# Changing a minibinder against an acyl-CoA thioesterase

The target, an acyl-CoA thioesterase from a Magnetococcales bacterium: MSIVDPKNIVLKAFVMPPDLNFHGTLFGGAMLAYLDQAGAMVAQKRSKSRVFLVAMNKANFMAPSMLNDSITIYGKVAHVGNTSMTIQLEAWREDPITQEKQLSAEAEATYVSIDSNLKPWPVDR

The starting binder, 66 residues long: SLSPIEQSLAFFRNWGEYFLSSGADSPNDLRAFRALLRILQAFGDSEQREEAERIYREVLDFLARR

Structure prediction before any mutation:
Amino acid sequence: MSIVDPKNIVLKAFVMPPDLNFHGTLFGGAMLAYLDQAGAMVAQKRSKSRVFLVAMNKANFMAPSMLNDSITIYGKVAHVGNTSMTIQLEAWREDPITQEKQLSAEAEATYVSIDSNLKPWPVDR
Amino acid sequence: SLSPIEQSLAFFRNWGEYFLSSGADSPNDLRAFRALLRILQAFGDSEQREEAERIYREVLDFLARR
């Protein structure tokens, strides 16, 4: 639960109709896109650089997210290499009626900092 | 976040050159470099896989000798 902290909030969104599957729950691909956006934001801030997603590991979907749920994505840097950053990510849903909060998805994403020619360069320069 | 296999191989080449020119070998970088190798092995054609594997071995051999 150490990642669940106001300082680690990266993204907030509502589950919207275009993002639903035919079951009425958030499309898994949409959740992965939110997680990637959040991870890239953390990595860009850490490196002051554009970044390239190399891998998304340990992606788990714990609970469905429903129309009108709010999604809060927490992110923090787990590891920093010379050119790479691994970001720990958790997406938490909140039911708009009960206000119950629940871990909906988690992932670990690795980004490489890149220069204006899209070539890898050091995270710390 | 998904790029064409050819773009992934081009990026892999550039990253390989970075290791060879810098000599830097962070564990996190090498883990990620191997993860990209596995993608190229899974989705590349035989020439792309062979090239990725040659680059990987060259980087590892270089880092081991420095």

The site on the target had two parts. Strand residues F52, V54 and V112, with loop residues I114, L118 and P120, formed a largely nonpolar surface facing the binder's first helix. The more polar stretch from G81 to T86 met the binder's following loop and the start of its second helix.

Structures and outcomes alike were computed, not measured, with each effect on binding judged from a predicted complex. Each mutant was made from and compared with the best design up to that point, called the parent sequence. All changes were in the binder.

## 1. S26→D

S26, in the loop after the first helix, rested against target G81. Under S26→D, predicted affinity for the target rose sharply.

The aspartate kept G81 and also reached target N82. Binder N14 gained a hydrogen bond to the backbone of target L118, and binder N28 traded its bond to target S84 for one to the backbone of V80. Aspartate often stabilizes the start of a helix, so it may have helped position the second helix against the target. The change was carried forward.

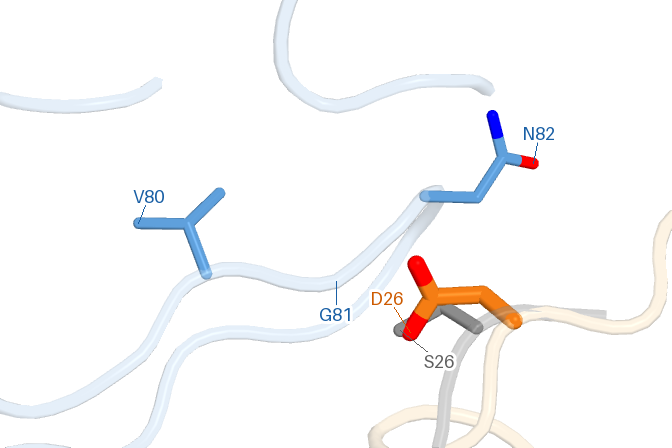
S26→D beside target V80, G81 and N82, with the old side chain in gray, the new one in orange and target residues in blue. In every panel, a dashed line is a polar contact in that particular model; a bond that most other predictions lack is treated as absent in the text.

## 2. L36→V

L36, in the second helix, packed against target V54. By the model's reckoning, the L36→V mutant was a weaker binder than the parent sequence.

Valine only grazed V54, and binder W15 lost contact with that residue too. Shorter than leucine and less suited to a helix, valine probably fitted this spot poorly. L36 was retained.

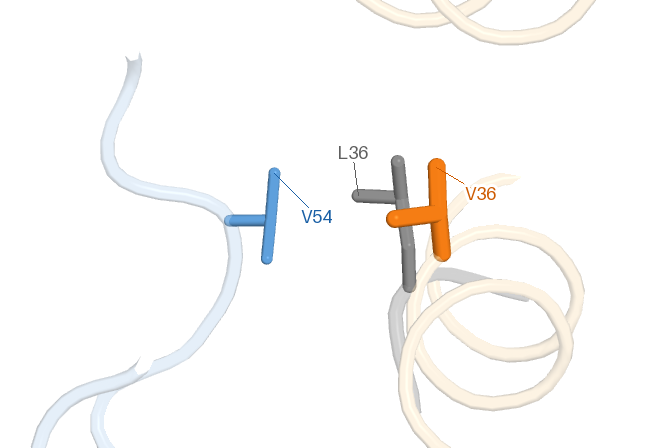
L36→V beside target V54.

## 3. F11→D and D29→Y

F11, in the first helix, lay against target F52, V112, I114 and P120. D29, early in the second helix, hydrogen-bonded to the backbone of target N82, T83 and S84 and to the T83 and S84 side chains. It seemed from the prediction that the pair left affinity far lower.

The mutant could not be placed reliably on the target. A charge on the nonpolar surface and a bulky ring in the polar loop were both plausible causes, but their effects could not be separated. Neither was kept.

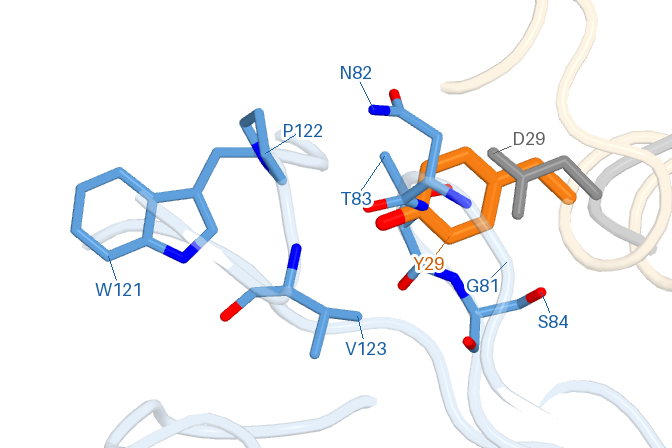
D29→Y laid onto the parent's pose, with target G81 to S84 and W121 to V123.

## 4. D29→H

Here D29, with its hydrogen bonds to target N82, T83 and S84, was changed alone. Set against the parent sequence, D29→H was predicted to bind far more weakly.

No dependable binding pose emerged. A compact carboxylate can accept hydrogen bonds from several backbone NH and hydroxyl groups at once, which a larger, mostly neutral imidazole probably could not reproduce. D29 stayed.

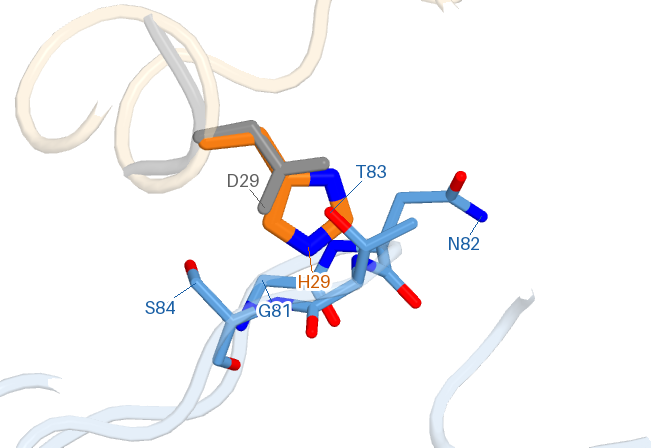
D29→H superimposed on the parent's pose, with target G81, N82, T83 and S84.

## 5. A24→R and D29→N

A24, in the binder's loop, only brushed target N82, while D29 bonded to the N82–S84 segment. The combination was likely a major setback.

The model found no convincing arrangement for the complex. Asparagine matches aspartate in size but loses the charge and replaces an accepting oxygen with a donor group. That may have broken the network, although the long, positive arginine could also have interfered. Both were discarded.

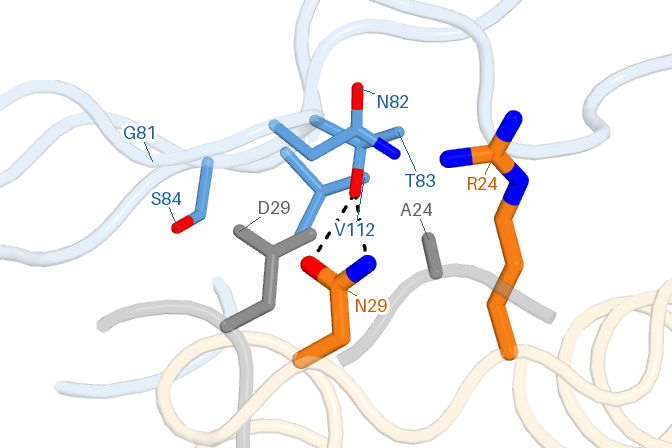
D29→N and A24→R, with target G81 to S84 and V112.

## 6. Q7→Y and D26→I

Q7, in the first helix, had marginal contact with target F52, and D26 lay against target G81 and N82. Under these changes, computed affinity fell steeply.

The mutant's position on the target was uncertain. Removing the aspartate that helped in mutant 1 was a reasonable explanation, but crowding by the tyrosine could not be excluded. The parent sequence stood.

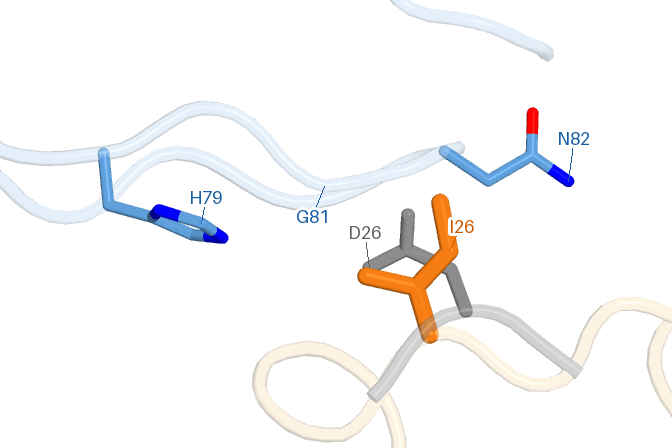
D26→I near target H79, G81 and N82.

## 7. F11→L and W15→M

F11 covered target F52, V112, I114 and P120. W15, a helical turn further on, packed against target V54, V112 and P120 and hydrogen-bonded to T83. The model rated the double mutant a stronger binder than the parent sequence.

L11 kept target F52, V112 and I114, while M15 kept only V112 and P120. Elsewhere, binder Q7 settled against target F52 and L118, and binder N14 against K119. Smaller, still nonpolar side chains may have let the helix seat more comfortably, though neither change could be credited alone. Both were carried forward.

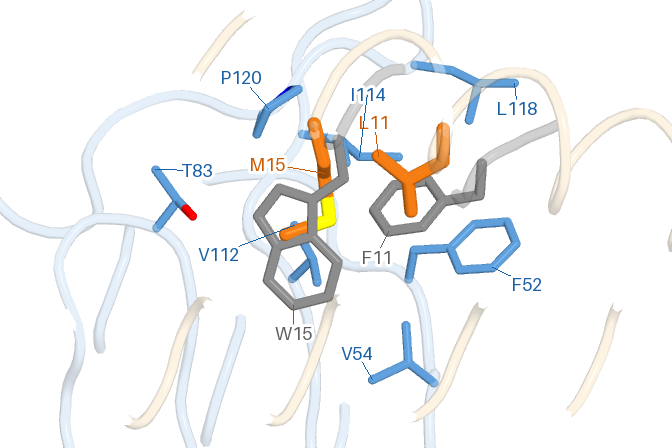
F11→L and W15→M, with target F52, V54, T83, V112, I114, L118 and P120.

## 8. L36→M

L36 still rested on target V54. The prediction suggested that L36→M left affinity lower.

Methionine also reached V54, but binder A35 lost that contact and binder L11 lost target V112. Since valine had also fared worse, leucine's particular shape seemed to matter, beyond its being nonpolar. L36 was again retained.

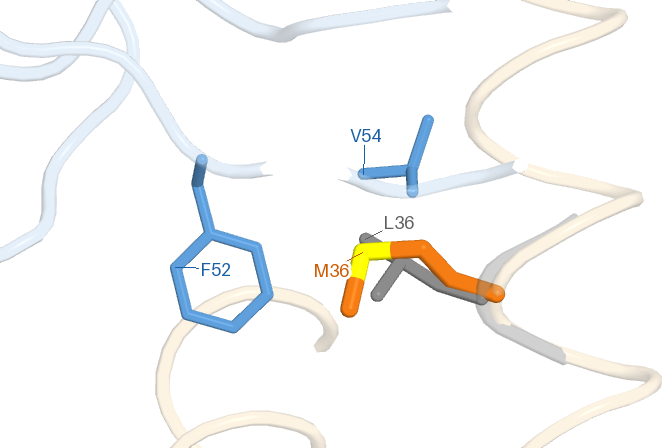
L36→M beside target F52 and V54.

## 9. S8→V

S8, in the first helix, lay just within reach of target F52. Compared with the parent sequence, S8→V was about equivalent in predicted binding.

Valine packed against the F52 ring, but any benefit may have been offset by its modest helix propensity. The change was not adopted.

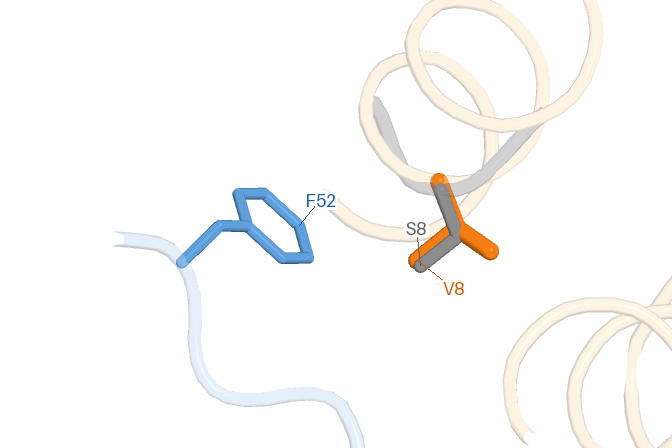
S8→V beside target F52.

## 10. D29→Q

D29 remained hydrogen-bonded to target N82, T83 and S84. D29→Q was expected to be a severe setback.

No reliable pose was obtained. Glutamine can form hydrogen bonds, but it is longer than aspartate and neutral. As with histidine, polarity alone was apparently insufficient, and D29 stayed.

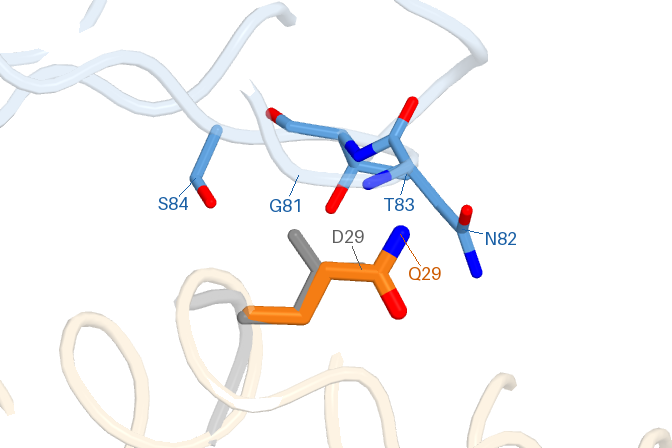
D29→Q laid onto the parent's pose, with target G81 to S84.

## 11. A24→D

A24 made only glancing contact with target N82. Under A24→D, modelled affinity went up.

The aspartate packed against N82 and hydrogen-bonded to it, while binder Y18 gave up its own bond to that residue. Binder L11 also lost target V112 and I114. A short acceptor in the loop was presumably a good enough partner for N82 to outweigh these losses. The change was carried forward.

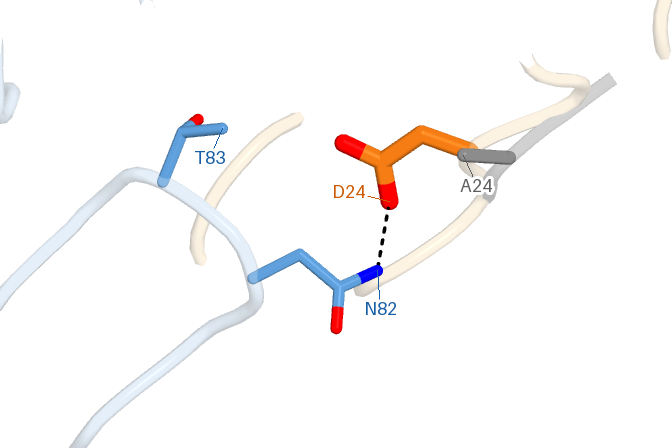
A24→D beside target N82 and T83.

## 12. Y18→T and D29→Q

Y18, in the first helix, lay against target T83 and P120, and D29 held the N82–S84 segment. By the model's reckoning, this mutant bound far more weakly than the parent sequence.

It had no well-defined pose. Because D29→Q had done the same alone, the result revealed little about Y18→T. Neither was kept.

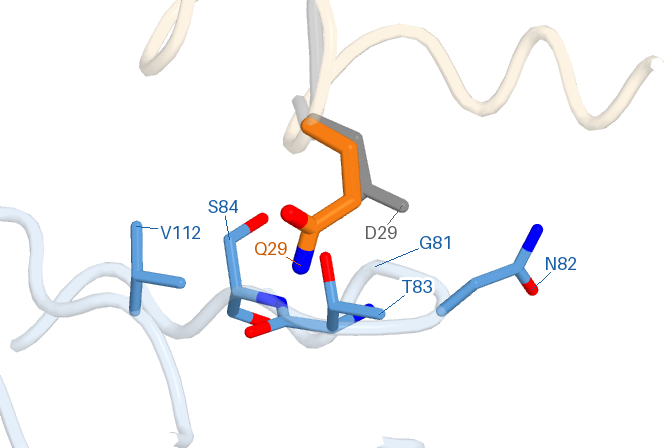
D29→Q overlaid on the parent's pose, with target G81 to S84 and V112.

## 13. G16→A and R66→Q

Neither G16, in the first helix, nor R66, at the C-terminus, touched the target consistently. It seemed that the pair left predicted affinity about where it was.

The new residues also stayed clear of the target, although binder L11 regained target V112. Alanine usually stabilizes a helix relative to glycine, but no binding advantage appeared. The parent sequence stood.

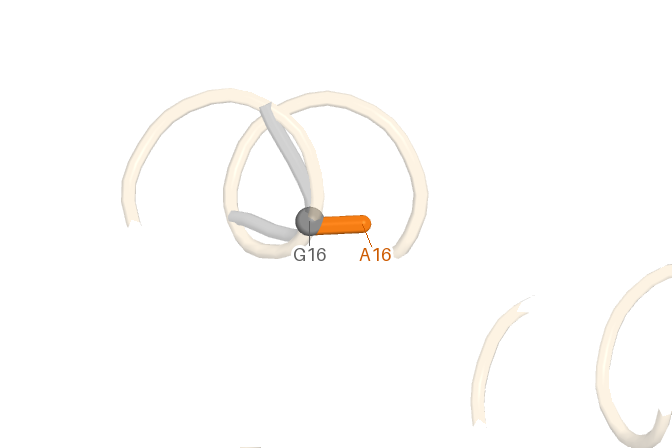
G16→A, with no target residue close enough to be drawn.

## 14. S1→H and L20→Y

S1, at the N-terminus, and L20, in the first helix, had no lasting target contacts. Mutant and parent sequence were roughly equivalent in computed binding.

Neither ring found a partner on the target, which probably explained the indifference, and L11 again picked up target V112. Neither change was adopted.

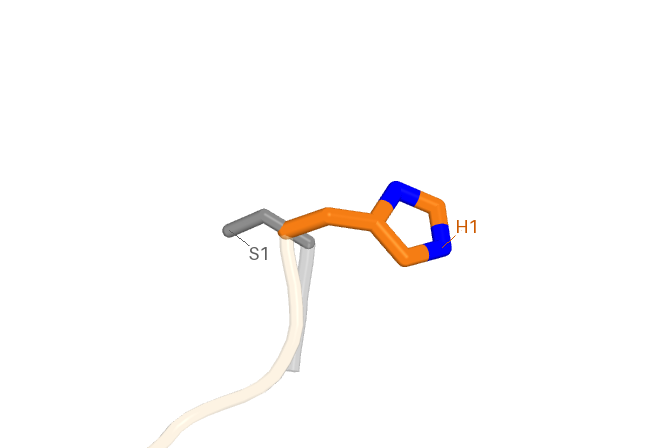
S1→H, with no target residue near enough to show.

## 15. M15→K and D24→S

M15 packed against target V112 and P120, and D24 hydrogen-bonded to target N82. Together these changes were likely a large setback.

The complex could not be modelled with confidence. Lysine brought a charge to a nonpolar patch, while serine removed the carboxylate facing N82. The lysine was the likelier cause, since earlier designs had docked without D24, but neither was tested alone. Both were discarded.

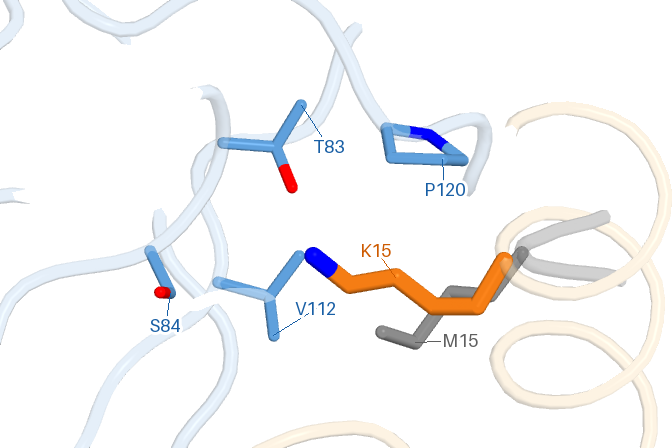
M15→K laid onto the parent's pose, with target T83, S84, V112 and P120.

## 16. A10→E

A10, in the first helix, lightly touched target L118. Under A10→E, predicted affinity held about steady.

Glutamate packed against L118, but a leucine side chain offers nothing to a carboxylate, so the added contact was probably worth little. A10 was retained.

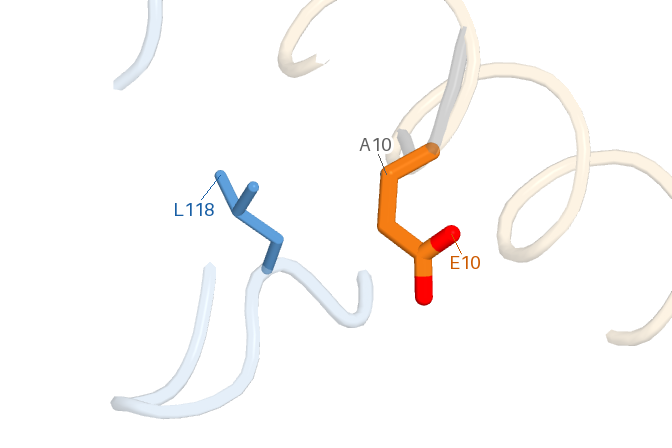
A10→E beside target L118.

## 17. A10→E and R49→A

A10 skimmed target L118, whereas R49, in the third helix, had no regular target contact. The model judged this mutant about as good a binder as the parent sequence.

E10 again lay against L118, and A49 made no steady contact. Comparison with mutant 16 suggested that the arginine contributed little to binding. The parent sequence stood.

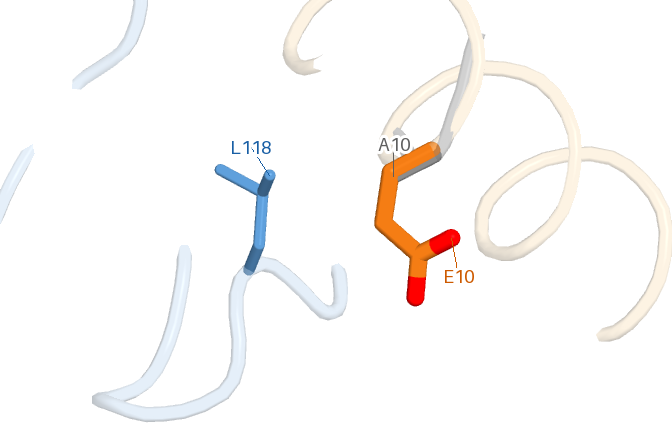
A10→E from the double mutant, next to target L118.

## 18. A10→E and D45→T

The change at A10, on the fringe of target L118, was paired with one at D45, a loop residue without steady target contact. The prediction implied that affinity remained much as before.

E10 packed on L118, and T45 stayed off the interface. Binder D29 gained contact with target G81, while binder N28 lost its hydrogen bonds to target S84 and T86, hinting that those bonds were dispensable. Neither change was kept.

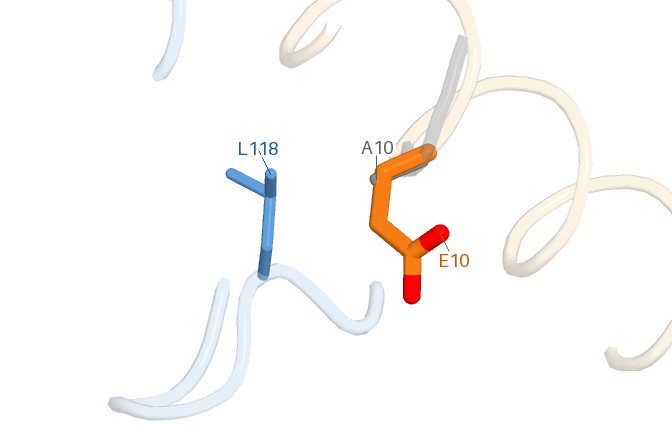
A10→E with target L118.

## 19. Q7→T and D29→N

Q7 packed against target F52, and D29 bonded to target N82, T83 and S84. Relative to the parent sequence, predicted binding was far weaker.

No trustworthy pose was found. Q7→T may have contributed, but D29→N had now given this result with two different partners, pointing to loss of the carboxylate as the shared cause. Neither change was adopted.

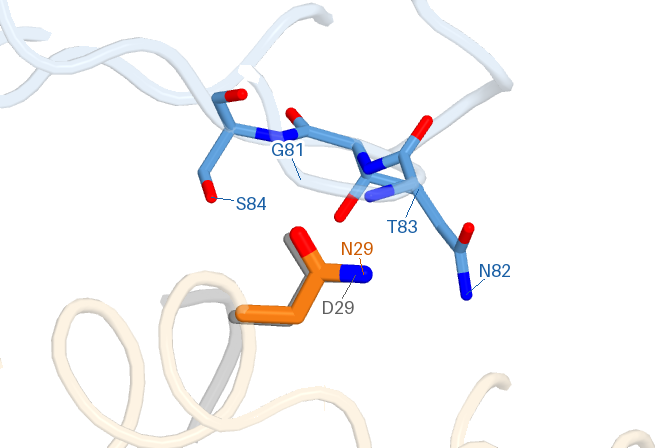
D29→N superimposed on the parent's pose, with target G81 to S84.

## What the predictions favor

The best design was mutant 11, which carried F11→L, W15→M, A24→D and S26→D. Its interface was modelled with confidence, and its predicted binding was far better than that of the starting binder.

Its sequence: SLSPIEQSLALFRNMGEYFLSSGDDDPNDLRAFRALLRILQAFGDSEQREEAERIYREVLDFLARR

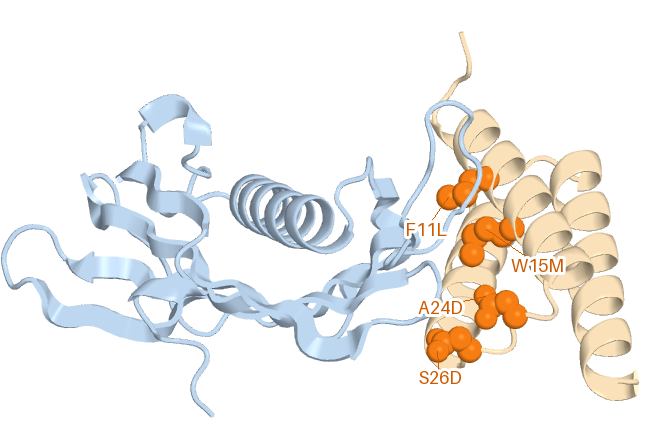
The final complex, with the target in pale blue, the binder in pale orange and side chains that differ from the start as orange spheres.

At the target's G81–S84 segment, the predictions favored short, acidic side chains. Binder D29 appeared to be the anchor, since every mutant that replaced it, even with an amide, lost a reliable pose. D26 beside target G81 gave the largest predicted gain, and D24 added a hydrogen bond to target N82.

On the nonpolar surface, they favored medium-sized hydrophobic residues: binder L11 against target F52 and L118, M15 against V112 and P120, and L36, in preference to valine or methionine, against V54. Binder Q7, N14, Y18 and N28 completed the interface, though none was tested alone.

The predictions argued chiefly against replacing D29 or L36 and, less certainly, against removing D26 or placing a charge at binder position 11 or 15. Extra contact at positions 8 and 10, and changes away from the interface, brought no clear predicted benefit.